User: The target is the CI repressor from Acetobacteraceae: MEPSELRKRVGGCKKLAEGIGLRSHSAVLKWKRIPDKHIVAIESAFGIPREELRPDLYERKSEAA

The starting nanobody, numbered sequentially, is: QVQLQESGGGLVQAGGSLRLSCAASGSDLQILSHGWYRQAPGKQRELVAAIYLFGNTRYANSVKGRFTISRDNAANTVYLQMNSLKPEDTAVYYCNVGELQPDGSVRQYWGQGTQVTVSS

This is the structural model for those sequences.
């Protein structure tokens, strides 16, 4: 999932930043990809599966397990 | 530290109803999600219902239309209304809470579990 798609889906950069505890919502606008350190918080706050957020990390992780 | 208090389980006849409660307590809680999982003997723990920070919900297909999750934000309490219960719903039900940590990580908390038994 691209960062811009995530922002649209959750209702904007402010709501995304507030949901995961970021003080600056402008930092979210700079993401080239959804950071791995935020994936669990995004999933927990918004109910978006981690496999959908970063399929490169979790699809590969699942295959390796 | 988050403490979870579950209640409302028990024995009920098929077609009956139960309401589970899960109260989260602790200082300065930042709760991102509340959920109910269940585990029947010999089976893996499965998600039953979840409610997320902004109020959207998710249900297992097997409980859709019969179970309703709801939340009282002021009390940090979540409820699971279970209607039209079936013997297949028999399991230990676990409350789950995801708490946002200061470093941005999420810590998972689990209740002790409450038995739900549905007899025919």
């Amino acid at each position: 999932m691209e960062p811009s798609e995530l922002r649209k889906r959750v209702g904007g950069c402010k709501k995304l930043a507030e949901g995961i505890g970021l003080r600056s919502h402008s930092a979210v606008l700079k993401w080239k990809r959804i950071p791995d350190k935020h994936i669990v918080a995004i999933e927990s706050a918004f109910g978006i599966p981690r496999e959908e957020l970063r399929p490169d990390l979790y699809e590969r992780k699942s295959e390796a397990a | 530290q988050v403490q979870l208090q579950e209640s409302g389980g028990g024995l009920v006849q098929a077609g009956g109803s139960l309401r589970l409660s899960c109260a989260a307590s602790g200082s300065d809680l930042q709760i991102l999600s509340h959920g109910w999982y269940r585990q029947a003997p010999g089976k893996q723990r499965e998600l039953v219902a979840a409610i997320y920070l902004f109020g959207n919900t998710r249900y297992a297909n097997s409980v859709k239309g019969r179970f309703t999750i709801s939340r009282d934000n002021a009390a940090n309490t979540v409820y699971l209304q279970m209607n039209s219960l079936k013997p297949e719903d028999t399991a230990v039900y676990y409350c789950n809470v995801g708490e946002l940590q200061p470093d941005g990580s999420v810590r998972q908390y689990w209740g002790q579990g409450t038995q739900v038994t549905v007899s025919s």

Expert: All structures and outcomes here are computed predictions, not experimental measurements.

User: What does Q30->K + G104->F do to the binder?

Expert: It is predicted to improve binding and becomes the current lead. In CDR3, G104 only grazes the target, whereas F104 rests against target L22 and H38. In CDR1, K30 has no lasting contact, while S33 gains a hydrogen bond to target S44. The ring's added packing may explain the gain, though neither swap is isolated.

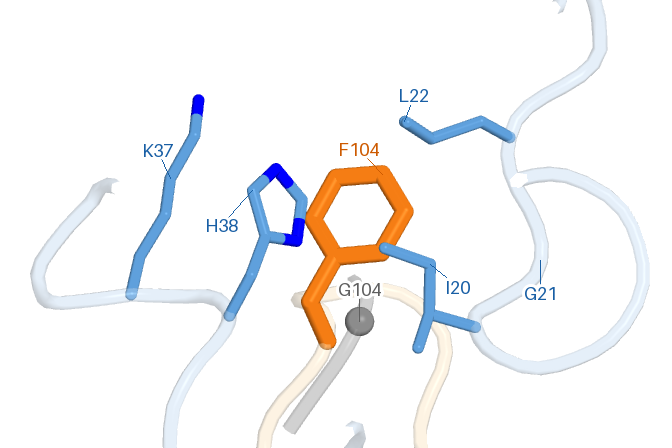
G104->F near target L22 and H38, with the old side chain gray, the new orange and target residues blue. Only one of the repeated predictions is pictured each time, with dashes for its possible hydrogen bonds; the text goes by what most predictions agree on, which may be fewer bonds.

User: And Y52->P + N56->D, in CDR2?

Expert: The predicted effect is strongly negative. In the lead, Y52 covers target F46 and G47, and N56 hydrogen-bonds to the F46 backbone. The candidate cannot be placed reliably; proline may distort the loop as well as removing the aromatic ring.

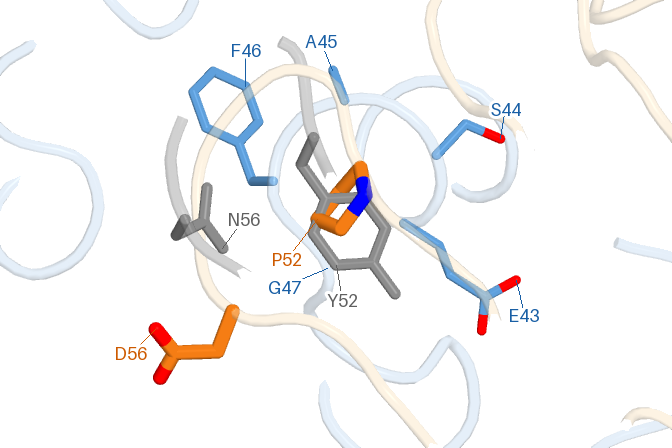
Y52->P + N56->D beside target F46 and G47.

User: What about L53->D + F54->R?

Expert: This candidate is far less likely to bind, by the model, and has no dependable pose. L53 normally touches target G19 and A45, and F54 touches target K15, G19 and F46. Charges probably suit this largely nonpolar patch poorly.

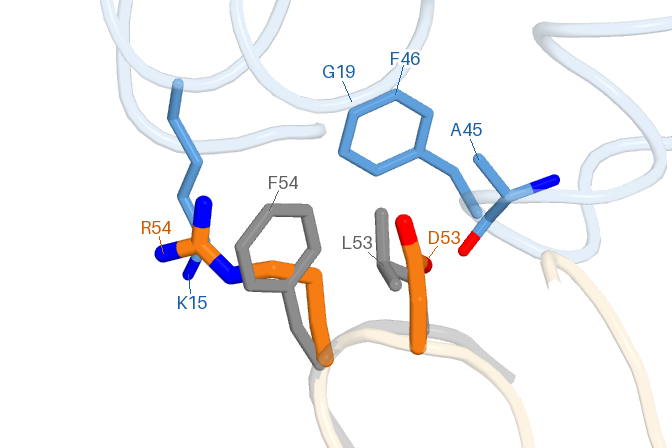
L53->D + F54->R overlaid on the lead's pose, near target K15, G19, A45 and F46.

User: How does L29->G + Y52->F fare?

Expert: It is expected to be a stronger binder, and both swaps are kept. F52 meets target F46 and G47 just as tyrosine does, position 29 in CDR1 still has no stable contact, and S33 loses its bond to target S44. These contacts don't explain the gain.

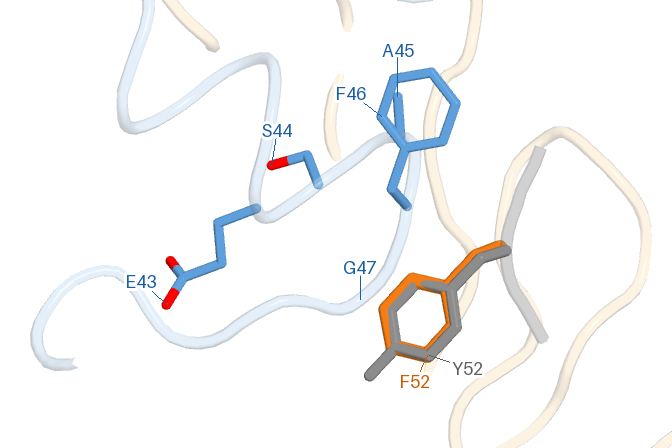
Y52->F beside target F46 and G47.

User: And L32->F + F104->L?

Expert: The pair is predicted to be very damaging, with no trustworthy pose. In the lead, CDR1's L32 nestles against target helix residues A41, S44 and A45, and F104 against target L22, K37 and H38. Phenylalanine may crowd the first site while leucine underfills the second.

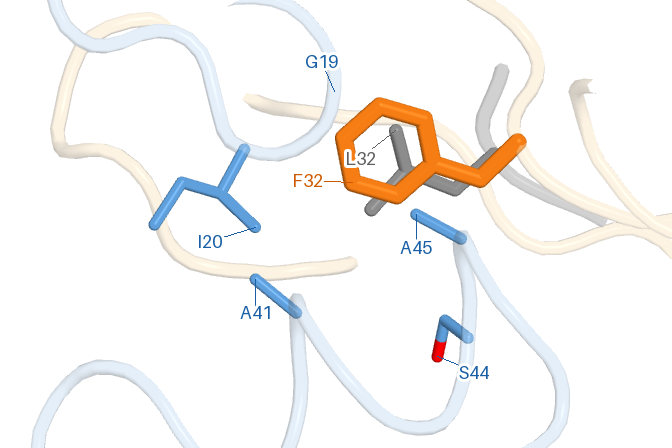
L32->F near target A41, S44 and A45.

User: What does S33->N do?

Expert: Its predicted effect is positive, so it joins the lead. Both residues touch target S44, but asparagine also hydrogen-bonds to its backbone, plausibly anchoring CDR1. Binder F52 and R58 gain contact with target A45 and G47 respectively, while F54 loses target G19.

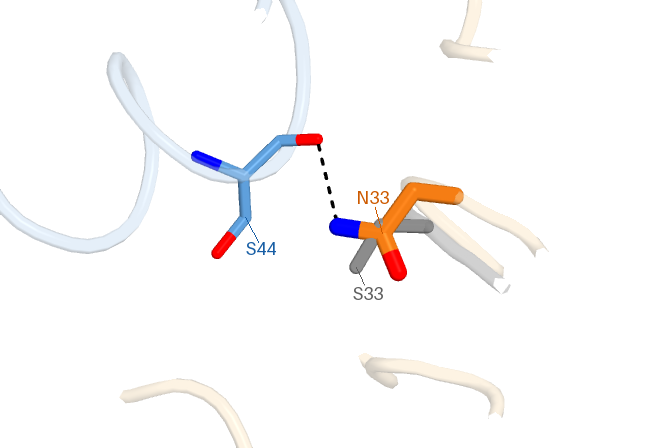
S33->N beside target S44.

User: And H34->M + F52->W?

Expert: This candidate is more likely to bind, by the model, and takes over as the current lead. W52 keeps target A45, F46 and G47 and adds S44, while position 34 makes no steady contact either way. N33 now bonds to target S44 backbone to backbone, F54 regains target G19, and R58 leaves target G47. The broader ring may help, but an indirect effect of M34 is also possible.

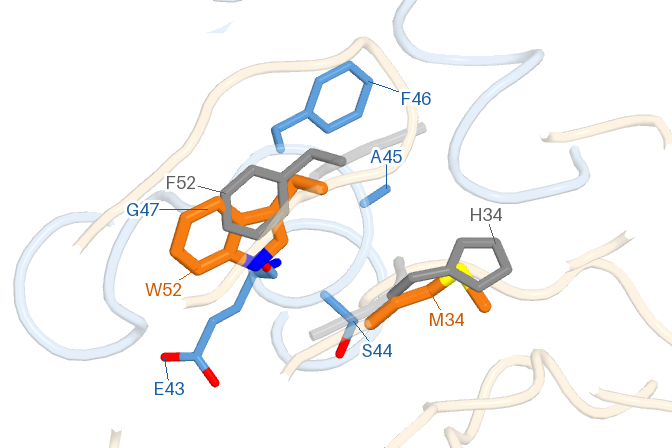
H34->M + F52->W, with target E43 through G47.

User: What about L32->Y?

Expert: It is predicted to impair binding severely. Tyrosine keeps leucine's partners and adds a hydrogen bond to the target's G19 backbone, but binder N33, L53 and L100 lose their packing against target S44, G19 and I20 respectively. The bulky ring seems to displace its neighbors.

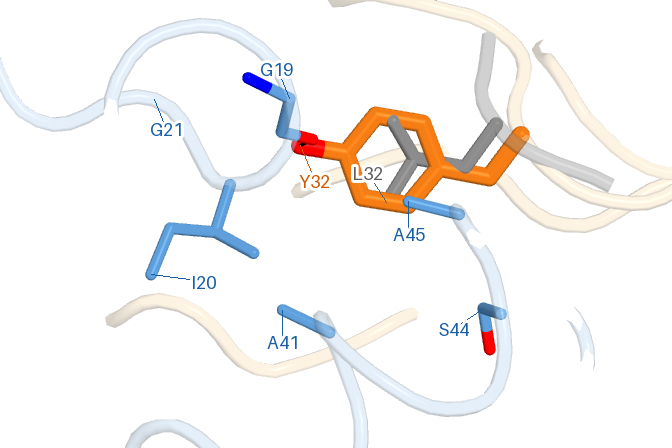
L32->Y among target G19, A41, S44 and A45.

User: And L32->K?

Expert: A weaker binder is expected. Lysine also bonds to the target's G19 backbone but gives up target A41. Binder L53 and F54 lose G19, and K30 loses a bond it now makes to target E18 in the lead. Position 32 apparently prefers a compact, nonpolar side chain.

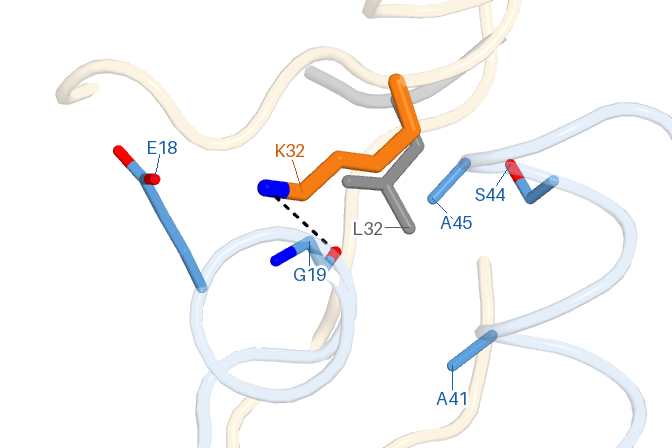
L32->K near target E18, G19 and A41.

User: What happens with V106->T, in CDR3?

Expert: The predicted effect is negative. Valine lies against target V40, A41 and S44, and threonine loses S44. As the two are similar in size, the polar hydroxyl is the likely problem.

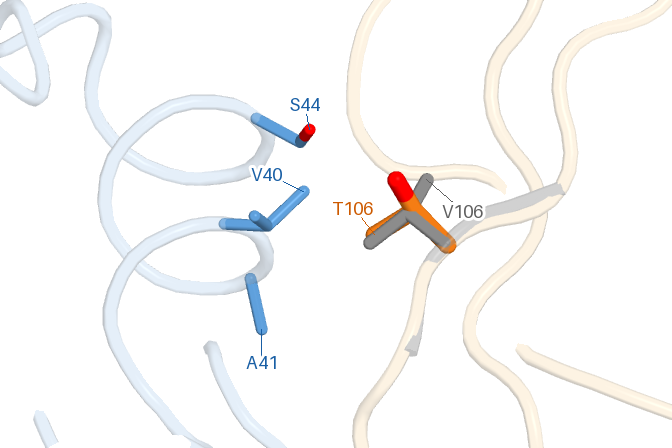
V106->T against target V40, A41 and S44.

User: And L32->Y + L53->M?

Expert: Binding is much less likely, by the model. The lead's two leucines share target A45, and without them no reliable pose emerges. Y32 is already damaging alone, and methionine does not rescue it.

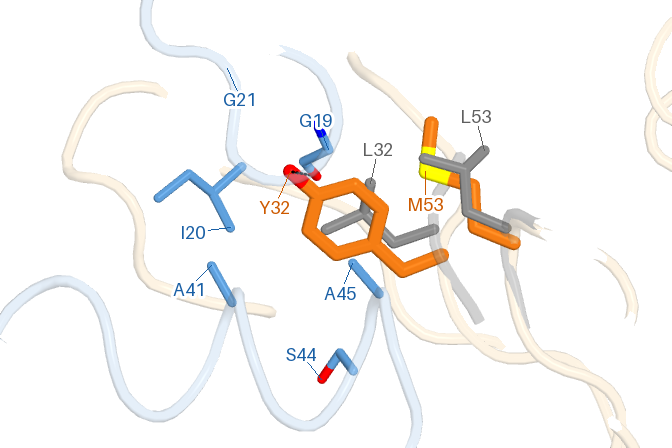
L32->Y + L53->M near target G19, A41 and A45.

User: How about L53->R + N56->S?

Expert: This is expected to weaken binding. R53 keeps the backbone bond to target A45 but trades packing on target G19 for a bond to the E18 backbone. S56 preserves the bond to target F46, so the lost nonpolar contact at 53 may be the cost.

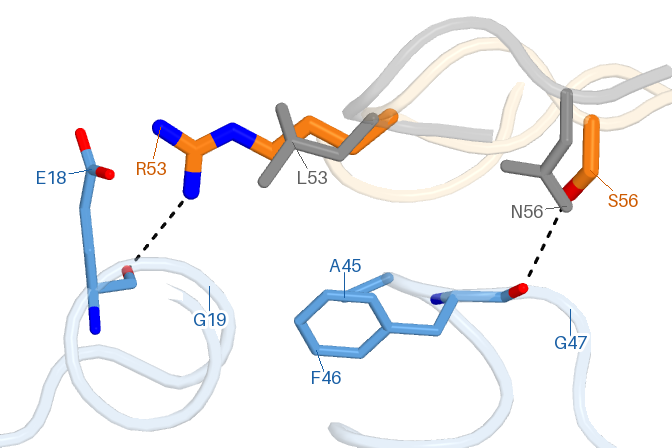
L53->R + N56->S near target E18, A45 and F46.

User: And W52->R + L100->I?

Expert: The pair is predicted to be highly damaging. R52 bonds to the target's A65 backbone but loses target S44 and A45, and N33's backbone bond disappears. In CDR3, I100 only brushes target I20, where leucine sits closely. Looser packing at either site could be responsible.

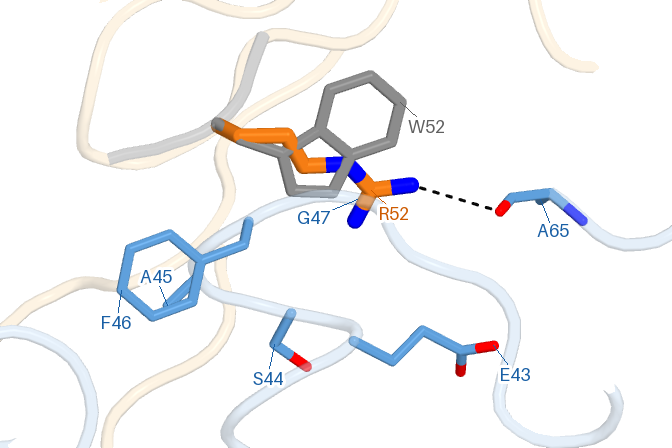
W52->R with target E43 through G47 and A65.

User: What about F104->L + V106->Y?

Expert: A much weaker binder is expected. L104 only skims the target, giving up the ring's hold on target L22, K37 and H38. Y106 hydrogen-bonds to target S44 but loses A41. The new bond apparently cannot repay the lost packing.

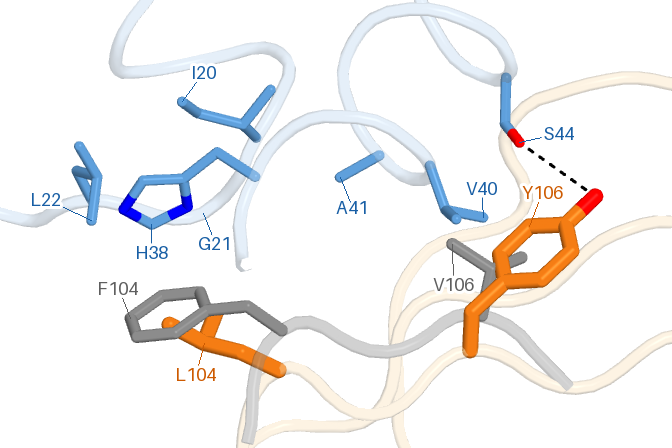
F104->L + V106->Y near target L22, H38, V40 and S44.

User: And N33->S + F54->Y?

Expert: It is predicted to impair binding. S33 retains the contacts with target S44, while Y54 bonds to the backbones of target K15 and G19 but drops the lead's contact with E18. The contacts give no clear cause, though reversing the favorable swap at 33 may contribute.

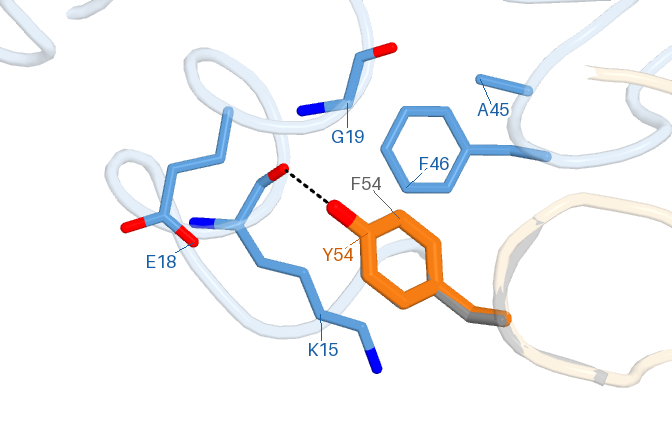
F54->Y among target K15, E18, G19 and F46.

User: How does W52->Y + L53->W do?

Expert: It is less likely to bind, by the model. Position 52 loses target A45, position 53 loses target G19, and N33 loses its backbone bond. The lead's shapes seem to fit here better than these alternatives.

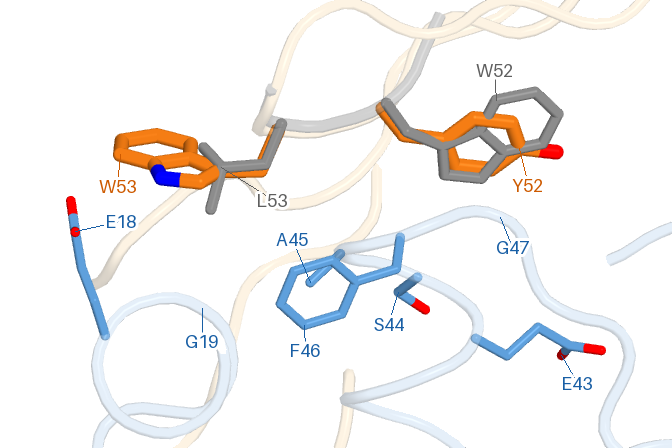
W52->Y + L53->W near target G19 and S44 through G47.

User: And K30->Q?

Expert: The swap is predicted to be tolerated, with essentially no change, and the lead keeps K30. Lysine bonds to the target's E18 backbone, whereas glutamine only grazes E18 and G19, so that bond seems to matter little.

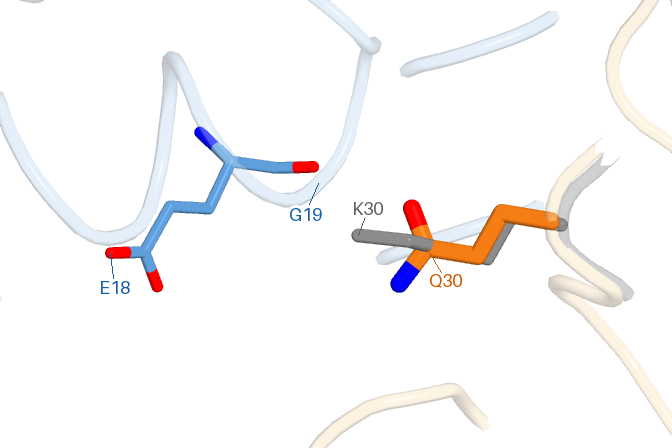
K30->Q beside target E18 and G19.

User: What about F104->Q + V106->R?

Expert: The predicted effect is sharply negative, and the pose is uncertain. In the lead, these residues cover target L22, K37, H38, V40, A41 and S44. Polar or charged replacements are probably costly to bury there.

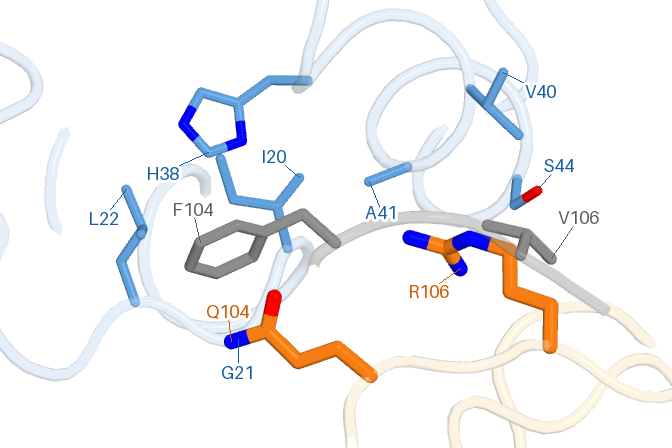
F104->Q + V106->R near target L22, H38, V40 and A41.

User: And N33->H + F54->W?

Expert: This candidate is expected to bind more weakly. H33 adds a hydrogen bond to target S44, but W54 loses target E18 and G19 while keeping K15 and F46. Tryptophan may be too large here, though the swaps cannot be separated.

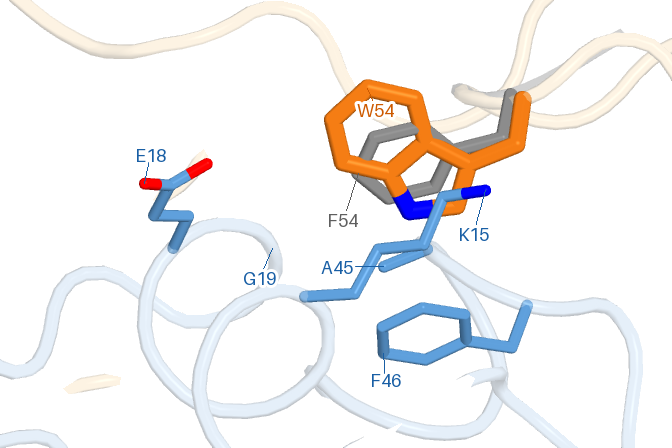
F54->W among target K15, E18, G19 and F46.

User: Which design comes out best, and what does this target want?

Expert: The best is the current lead, carrying L29->G + Q30->K + S33->N + H34->M + Y52->W + G104->F: QVQLQESGGGLVQAGGSLRLSCAASGSDGKILNMGWYRQAPGKQRELVAAIWLFGNTRYANSVKGRFTISRDNAANTVYLQMNSLKPEDTAVYYCNVGELQPDFSVRQYWGQGTQVTVSS

It is predicted to bind far better than the start, with a confidently modelled interface.

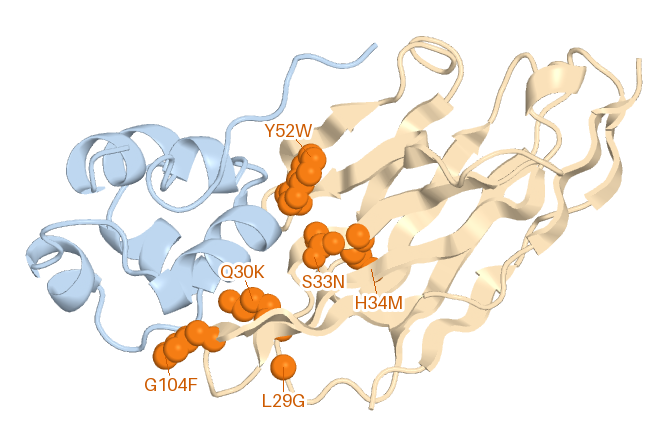
The final complex, with the target pale blue, the binder pale orange and side chains that differ from the start as orange spheres.

The predictions favor close nonpolar packing around hydrogen bonds to the target's backbone. Binder N33, L53 and N56 supply those bonds, to target S44, A45 and F46. Aromatic rings suit three sites: W52 over target S44 through G47, F54 between target K15 and F46, and F104 against target L22, K37 and H38. Aliphatic side chains fill the rest, with L32 and V106 on the target helix around A41, L53 by target G19 and L100 on target I20. Position 30 accepts lysine or glutamine.

The predictions disfavor bulk or charge at 32 and polarity at 106. Paired swaps also argue, less directly, against charges at 52 through 54 and against losing the ring at 104. Candidates that gain a hydrogen bond while shedding packing repeatedly have weaker predicted binding.